Substitutions in a nanobody designed against a DUF1488 protein

The target was a DUF1488 domain-containing protein from Noviherbaspirillum.

Target sequence: MNQPVSTPRLSPEGVAFTVVVDYARHDCLITTQALCKLRAFDSNDPDADIMGIFKAFEANIHGIARRLAAAGVAGSPLVLRPETFTSPRTQ

Starting nanobody (numbered sequentially, not by an antibody scheme): QVQLVESGGGLVQAGGSLRLSCAASGSLSNVFAMGWYRQAPGKQRELVAAIFGAGFTRYADSVKGRFTLSRDNAKNTVYLQMNSLKPEDTAVYYCNVLKEERYWGQGTQVTVSS

Here is the predicted structure of the unmutated complex.
């Protein structure tokens, strides 16, 4: 059975993972800073380690990464930063 | 500075519904997340529901399927529709916005009677 994504890997910069969009594989990285900000909003386990936070938000992180890849955002790896999770200016 | 105005709390019988509102004003650029926390007597404040600036929503396991968070961007207002309420949902509900800093509302009491 084919697996479309690789196993996520912890690194000093954050968590490396992959997504598939339009039959193309995209290497991605979510930074430690972005994961820590997600952890800060989760009151259930404020001390969860970085991989634990990634797994708790994994579906959401993959969805964002696939949206960015589909929109043609450049870069290898495609990097998800804290700003990736903020709303655009609406003023 | 962000100001949050909560409304919609009250007393309701078990099985009933309430809709909480949180109107946000002030500088709302670069919002990381908005949502609701609650605190019951003798318990720690816990996340109930959040919508992130990236567009996804998360719920506490205890409220999944019963509570729905929605946002009206034109009014900068977040709503929490609470259905099938249980006495265990009794708490003060707090609106929260996270940007660079965290902002809290004053809270609204929800009481669910047996």
């Amino acid at each position: 059975m084919n697996q479309p994504v690789s196993t996520p890997r912890l690194s000093p910069e954050g968590v490396a993972f992959t997504v598939v969009v339009d039959y193309a594989r995209h290497d991605c990285l979510i930074t430690t800073q972005a994961l820590c900000k997600l952890r800060a909003f989760d009151s259930n386990d404020p001390d969860a380690d970085i991989m634990g936070i990634f797994k708790a938000f994994e579906a959401n992180i993959h969805g964002i990464a696939r949206r960015l890849a589909a929109a043609g955002v450049a870069g290898s790896p495609l990097v998800l930063r804290p700003e990736t999770f903020t709303s655009p200016r609406t003023q | 500075q962000v100001q949050l105005v909560e409304s919609g709390g009250g007393l309701v019988q078990a099985g009933g519904s309430l809709r909480l509102s949180c109107a946000a004003s002030g500088s709302l650029s670069n919002v990381f997340a908005m949502g609701w926390y609650r605190q019951a007597p003798g318990k720690q404040r816990e996340l109930v529901a959040a919508i992130f600036g990236a567009g996804f929503t998360r719920y506490a396991d205890s409220v999944k399927g019963r509570f729905t968070l929605s946002r009206d961007n034109a009014k900068n207002t977040v709503y929490l529709q609470m259905n099938s309420l249980k006495p265990e949902d009794t708490a003060v509900y707090y609106c929260n916005v996270l940007k660079e800093e965290r902002y809290w509302g004053q809270g609204t009491q929800v009481t669910v009677s047996s």

All structures and binding outcomes below were predicted by computation, not measured.

(1) The first candidate carried p.Arg58Lys in CDR2. Binder Arg58 had rested on target Phe57 and hydrogen-bonded to target Asn60 and the Ala56 backbone. The variant's predicted grip was about as tight as before, and the starting design was retained. Lysine preserved the Ala56 and Phe57 contacts but not the bond to Asn60, and binder Arg102 lost its bond to target Ala40. Neither lost bond appeared essential.

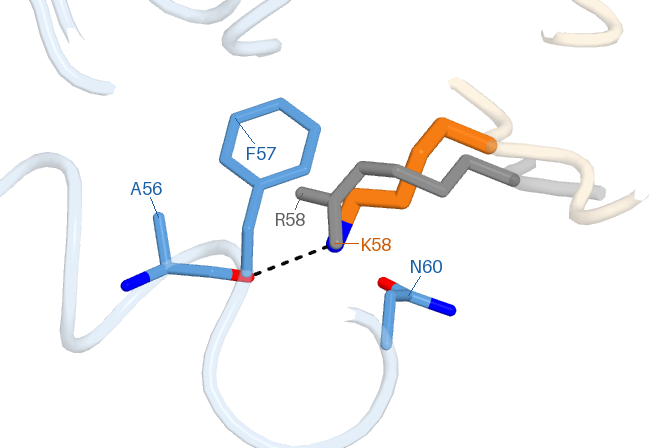
p.Arg58Lys beside target Ala56, Phe57 and Asn60, with the old side chain gray, the new one orange and target residues blue. In every panel, a dashed line is a polar contact in that particular model; the text follows the consensus of the predictions, so the two can differ.

(2) In p.Phe52Met + p.Lys99Thr, the replaced CDR2 phenylalanine had packed against target Leu38, Phe41 and Phe57, and the CDR3 lysine had bonded through its backbone to target Lys37. Predicted affinity fell sharply. Thr99 kept the backbone bond, whereas Met52 only grazed the hydrophobic patch. A flexible chain probably filled this space less well than a ring, although neither substitution was tested alone.

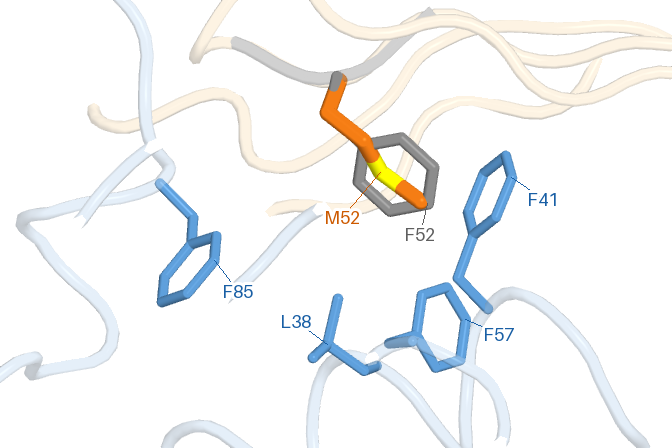
p.Phe52Met with target Leu38, Phe41, Phe57 and Phe85.

(3) Next came p.Ser29Asp + p.Phe56Leu. Ser29 in CDR1 had only brushed target Arg89, while Phe56 in CDR2 had lain against target Phe57, Asn60, Ile64 and Phe85. The predicted effect on binding was strongly unfavorable. Asp29 made no stable contact, and Leu56 lay toward target Gly63 and Arg67, away from Phe57 and Phe85. Losing this aromatic packing was the likelier cause, and the backbone bond from binder Val31 to target Ser87 also disappeared.

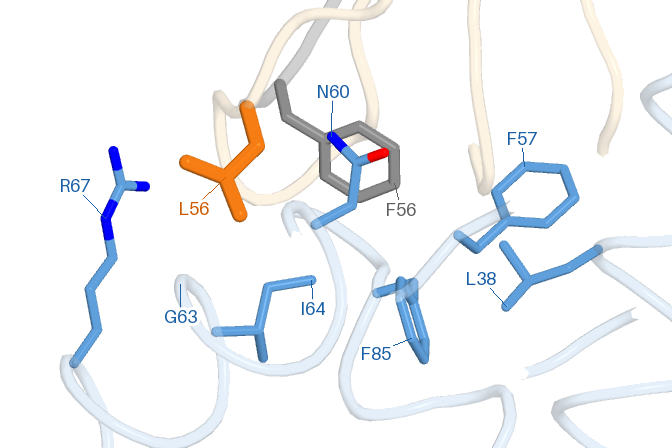
p.Phe56Leu with target Phe57, Asn60, Gly63, Ile64, Arg67 and Phe85.

(4) The pair p.Phe52Trp + p.Gly53Phe enlarged adjacent CDR2 residues, the first packed on target Leu38, Phe41 and Phe57, the second bonded backbone to backbone with target Phe85. The variant was predicted to bind far less strongly than the best design so far. Trp52 kept the same partners and Phe53 reached the target's Thr86–Pro88 loop, but binder positions 53 and 54 both lost their backbone bonds to Phe85. The added bulk may have prevented the main chains from approaching closely.

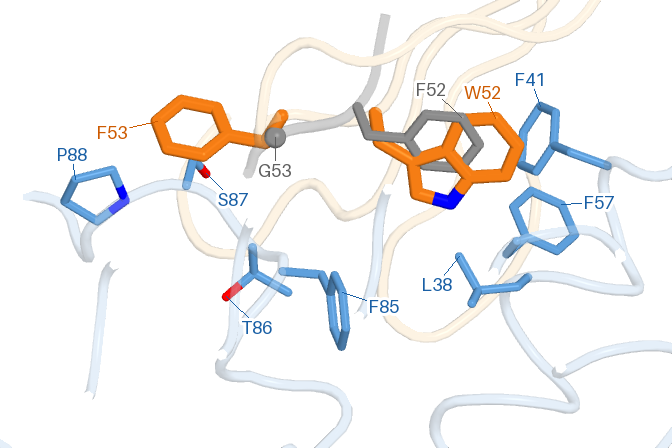
p.Phe52Trp + p.Gly53Phe with target Leu38, Phe41, Phe57 and Phe85 to Pro88.

(5) This candidate combined p.Gly53Pro + p.Leu98Phe. Gly53 had supplied a backbone bond to target Phe85, and Leu98 in CDR3 had touched target Lys37 and Phe41. The variant was expected to bind much more weakly than the best design so far. Phe98 added contact with target Ala40, but Pro53 merely packed on target Thr86, and the Val31 bond to target Ser87 was lost. Proline lacks an amide hydrogen and restricts the backbone, so it may have disrupted the main-chain pairing.

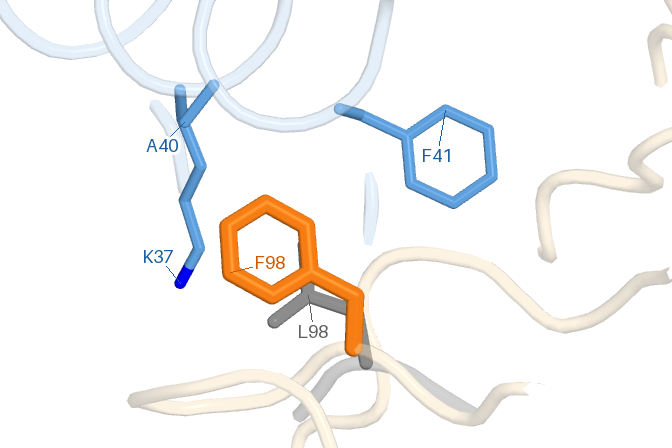
p.Leu98Phe with target Lys37, Ala40 and Phe41.

(6) The substitutions p.Ser29Glu + p.Arg58Met replaced a serine at the edge of target Arg89 and the arginine that engaged target Ala56, Phe57 and Asn60. With both in place, the binder was predicted to underperform the best design so far by a wide margin. Glu29 found no steady partner, and Met58 kept only the Phe57 contact. Binder Phe52 and Phe56 both lost touch with target Phe57, suggesting a wider loosening of CDR2 that could not be assigned to either substitution.

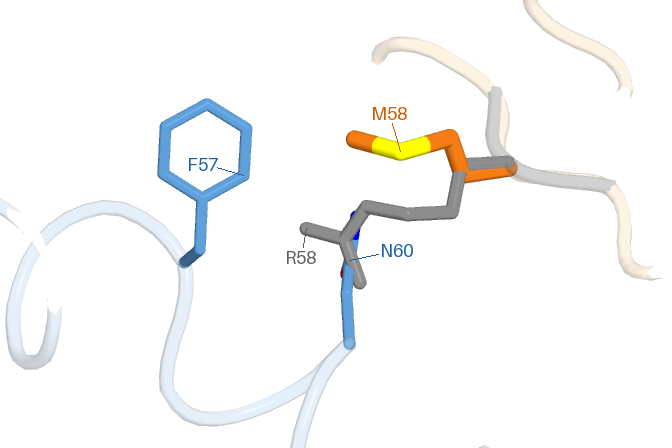
p.Arg58Met with target Phe57 and Asn60, the old binder superimposed on the new pose.

(7) In p.Phe56Tyr + p.Arg102Tyr, tyrosines replaced the ring lying among target Phe57, Asn60, Ile64 and Phe85 and a CDR3 arginine bonded to the target Ala40 backbone. The modelled grip was much looser than before. No reliable binding arrangement emerged, so new contacts could not be read. The Ala40 bond had seemed dispensable in candidate 1, which tentatively pointed to a hydroxyl being poorly tolerated in the largely nonpolar site of residue 56.

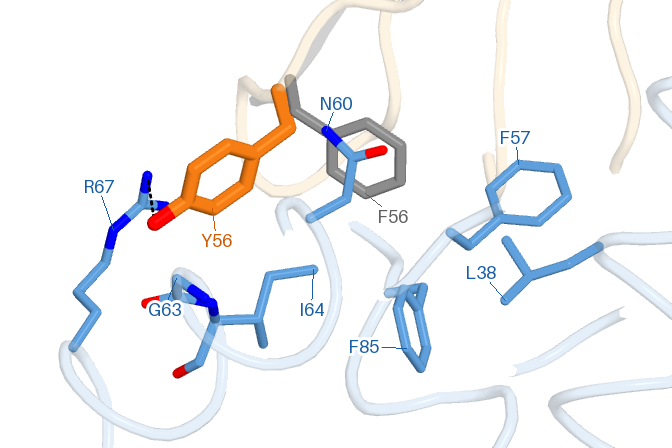
p.Phe56Tyr with target Leu38, Phe57, Asn60, Ile64 and Phe85.

(8) The next candidate was p.Ala33Trp + p.Gly53Ile. Ala33 in CDR1 had touched target Phe41, and Gly53 had paired with the target Phe85 backbone. Computed affinity fell, and the binder shifted on the target. Trp33 packed on target Ala40 and Phe41, and Ile53 on Thr86 and Pro88, but the backbone bonds from binder positions 31 and 53 were gone. Extra nonpolar contact apparently did not compensate for the disturbed fit.

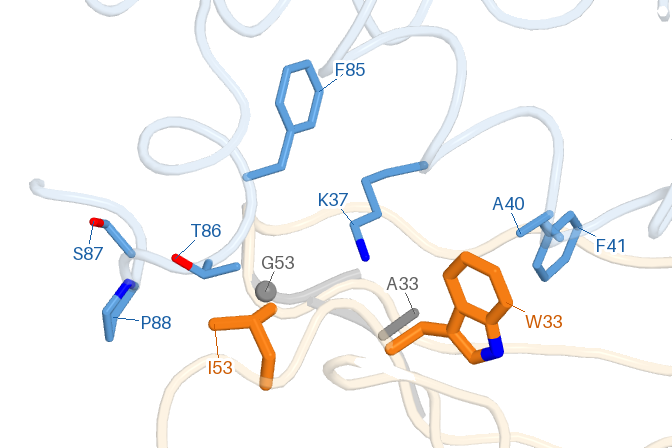
p.Ala33Trp + p.Gly53Ile with target Ala40, Phe41 and Phe85 to Pro88.

(9) The pair p.Phe32Tyr + p.Ala54Lys altered CDR1 and CDR2. Phe32 had packed on target Lys37, Leu38, Phe85 and Thr86, while Ala54 had touched target Ile64 and Phe85 and bonded to the latter's backbone. The predicted effect was strongly unfavorable, and the binder could not be placed with confidence. Both substitutions brought polar groups toward the hydrophobic surface around Phe85, and either could have been responsible.

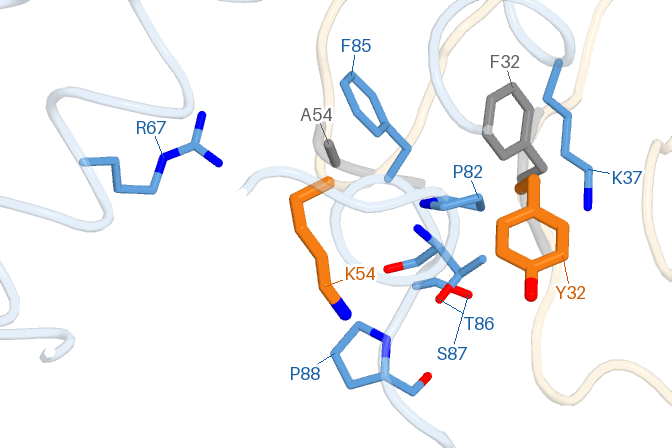
p.Phe32Tyr + p.Ala54Lys, superimposed on the earlier pose, with target Lys37, Arg67, Pro82, Phe85 and Thr86.

(10) In p.Phe32Arg + p.Phe52Tyr, both replaced rings had touched target Leu38, with Phe32 also reaching target Lys37, Phe85 and Thr86, and Phe52 reaching Phe41 and Phe57. In the prediction, this variant seemed to bind far less strongly than the best design so far, still the starting sequence. No dependable complex was obtained. Arginine plausibly suited a greasy site beside a positive lysine poorly, and the pairing left the effect of Tyr52 unresolved.

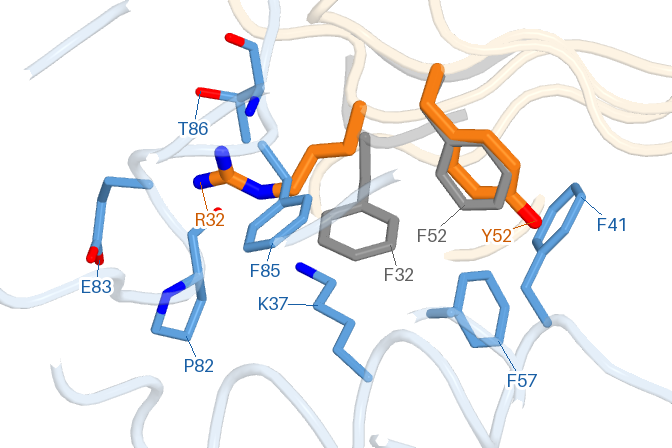
p.Phe32Arg + p.Phe52Tyr, superimposed on the earlier pose, with target Lys37, Phe41, Phe57, Phe85 and Thr86.

(11) The single substitution p.Leu98Glu replaced the CDR3 leucine that lay against target Lys37 and Phe41. The variant was expected to bind more tightly and became the best design so far. Glu98 formed a salt bridge with Lys37 while still packing on Phe41. Pairing the lysine's charge probably explained the gain, which came despite binder Phe52 losing target Phe57 and Arg102 losing its bond to target Ala40.

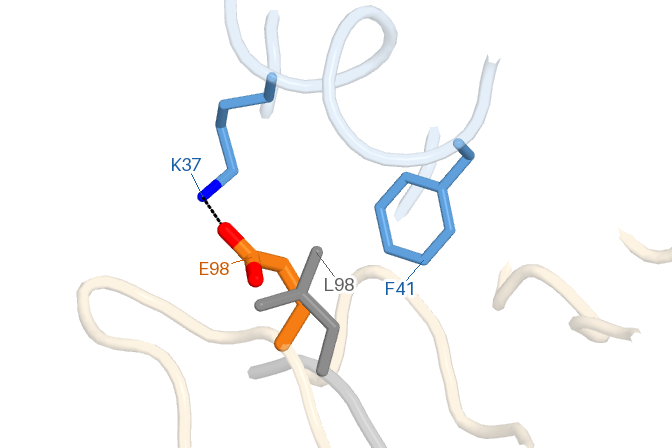
p.Leu98Glu with target Lys37 and Phe41.

(12) Built on the Glu98 design, p.Leu28Gly + p.Phe56Tyr changed a CDR1 leucine that scarcely met target Gln91 and the ring packed on target Phe57, Asn60, Ile64 and Phe85. With these in place, the binder was predicted to fall far short of the best design so far and had no credible placement. Sharing this result with candidate 7 strengthened the case against Tyr56, although glycine might also have made CDR1 too flexible.

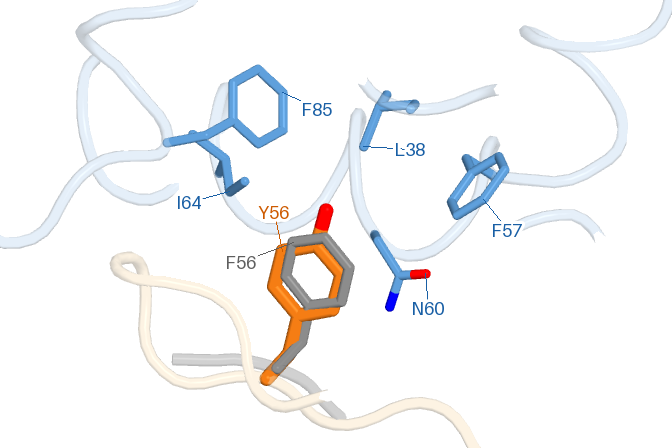
p.Phe56Tyr with target Leu38, Phe57, Asn60, Ile64 and Phe85.

(13) Here p.Ser29Asp was tested alone on the Glu98 design, where the serine lightly touched target Pro88. The predicted grip was neither appreciably tighter nor looser, and the substitution was not kept. Asp29 only skimmed target Arg89 and formed no salt bridge. This suggested a peripheral position and implicated Leu56 in the result of candidate 3.

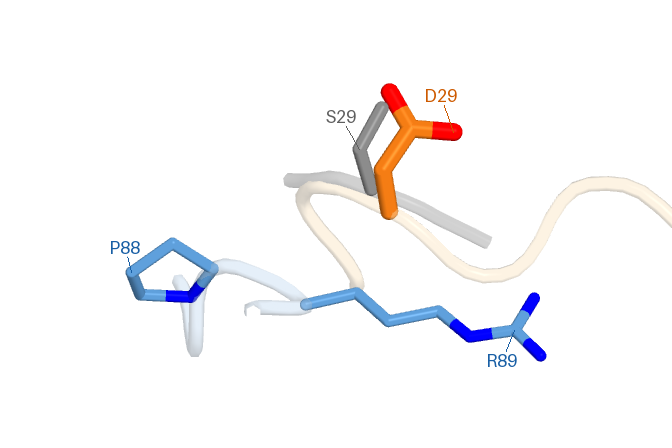
p.Ser29Asp with target Pro88 and Arg89.

(14) The pair p.Phe52Tyr + p.Arg58Tyr changed CDR2, where Phe52 now packed on target Leu38 and Phe41, and Arg58 engaged target Ala56, Phe57 and Asn60. Predicted affinity rose, making this the best design so far. Tyr52 hydrogen-bonded to the Leu38 backbone and packed on Leu38 and Phe57, while Tyr58 lay on Ala56 and Phe57. The binder shifted, giving up several contacts with Phe41 and gaining others with target Ala40 and Pro82. A satisfied hydroxyl and added aromatic packing could each have helped, but their contributions were not separated. Tyr52's presence here made Arg32 the likelier liability in candidate 10.

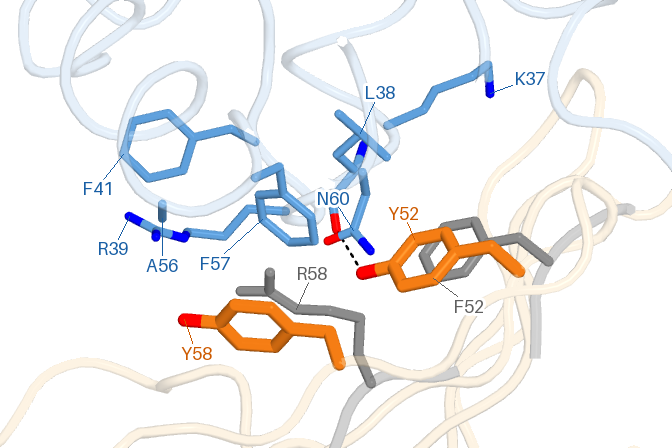
p.Phe52Tyr + p.Arg58Tyr with target Leu38, Arg39, Phe41, Ala56, Phe57 and Asn60.

(15) To that design were added p.Ser29Asp + p.Asn30Tyr in CDR1, where the serine brushed target Arg89 and the asparagine rested on target Thr86. The predicted effect was favorable, and both substitutions were carried forward. Asp29 remained marginal, whereas Tyr30 packed on target Pro88, as aromatic rings often do with proline. Binder Tyr58 also gained a hydrogen bond to target Arg39, and Glu98 gained packing on target Lys37. Asp29's earlier neutrality pointed toward position 30, though that test had used a different background.

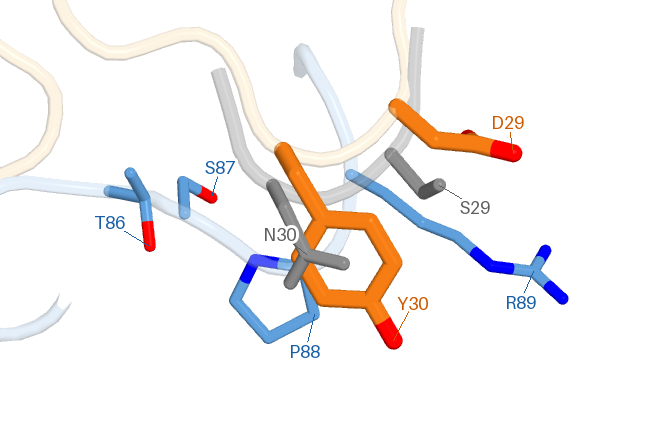
p.Ser29Asp + p.Asn30Tyr with target Thr86, Ser87, Pro88 and Arg89.

(16) The substitution p.Tyr30Leu removed the ring lying on target Pro88. The variant seemed, by prediction, to bind about as strongly as the best design so far, which stayed unchanged. Leu30 made only glancing contact with target Thr86 and Ser87. Packing on Pro88 therefore appeared dispensable, and the contacts did not fully explain the preceding gain.

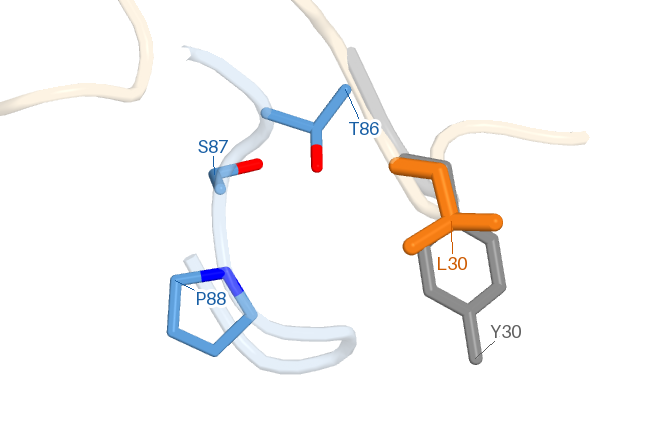
p.Tyr30Leu with target Thr86, Ser87 and Pro88.

(17) In p.Tyr52Lys, lysine replaced the tyrosine that bonded to the target Leu38 backbone and packed on Leu38 and target Phe57. The variant was expected to bind far more weakly than the best design so far, and no trustworthy pose was found. This single substitution probably both removed aromatic packing and forced a charge against a hydrophobic patch.

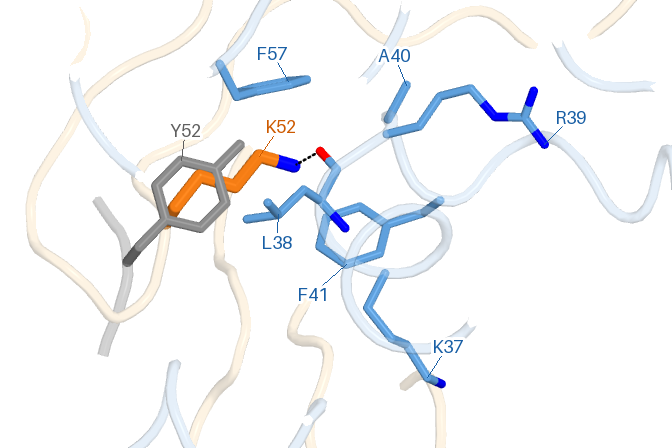
p.Tyr52Lys with target Lys37, Leu38, Arg39, Ala40, Phe41 and Phe57.

The best design overall was candidate 15, carrying p.Ser29Asp + p.Asn30Tyr + p.Phe52Tyr + p.Arg58Tyr + p.Leu98Glu. It was predicted to bind far better than the starting nanobody, with a confidently modelled interface.

Final sequence: QVQLVESGGGLVQAGGSLRLSCAASGSLDYVFAMGWYRQAPGKQRELVAAIYGAGFTYYADSVKGRFTLSRDNAKNTVYLQMNSLKPEDTAVYYCNVEKEERYWGQGTQVTVSS

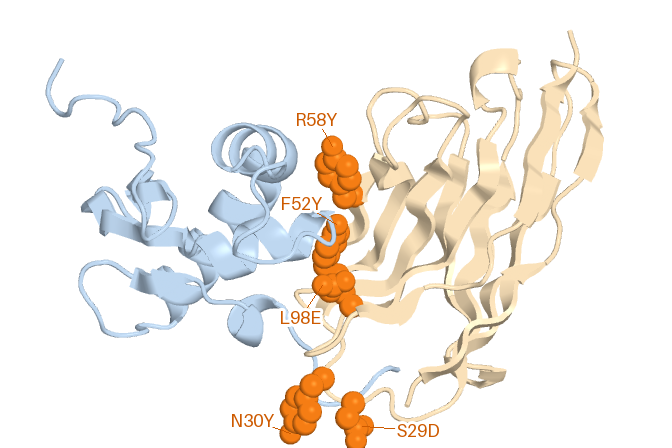
The final complex, with the target pale blue, the binder pale orange and side chains that differ from the start as orange spheres.

The predictions favored aromatic cover of the target's helical surface at Leu38, Phe57, Ile64 and Phe85. Phenylalanine was preferred at binder positions 32 and 56. Tyrosines at 52 and 58 were favored as a pair, with hydrogen bonds to the target's Leu38 backbone and Arg39. Small Gly53 and Ala54, together with Val31, paired with the target backbone at Phe85 and Ser87. Position 98 favored glutamate opposite target Lys37, while binder Tyr37 and Arg102 engaged the target stretch from Arg39 to Asp42. Positions 29 and 30 appeared more tolerant.

The clearest substitution to avoid was lysine at binder position 52. Judging from paired substitutions only, the predictions also disfavored methionine at 52 or 58, bulk or proline at 53, leucine or tyrosine at 56, and added polar or charged groups at 32 or 54. Overall, they favored polar groups that had a partner on the target, and rings that covered its hydrophobic surface without disturbing the backbone pairing.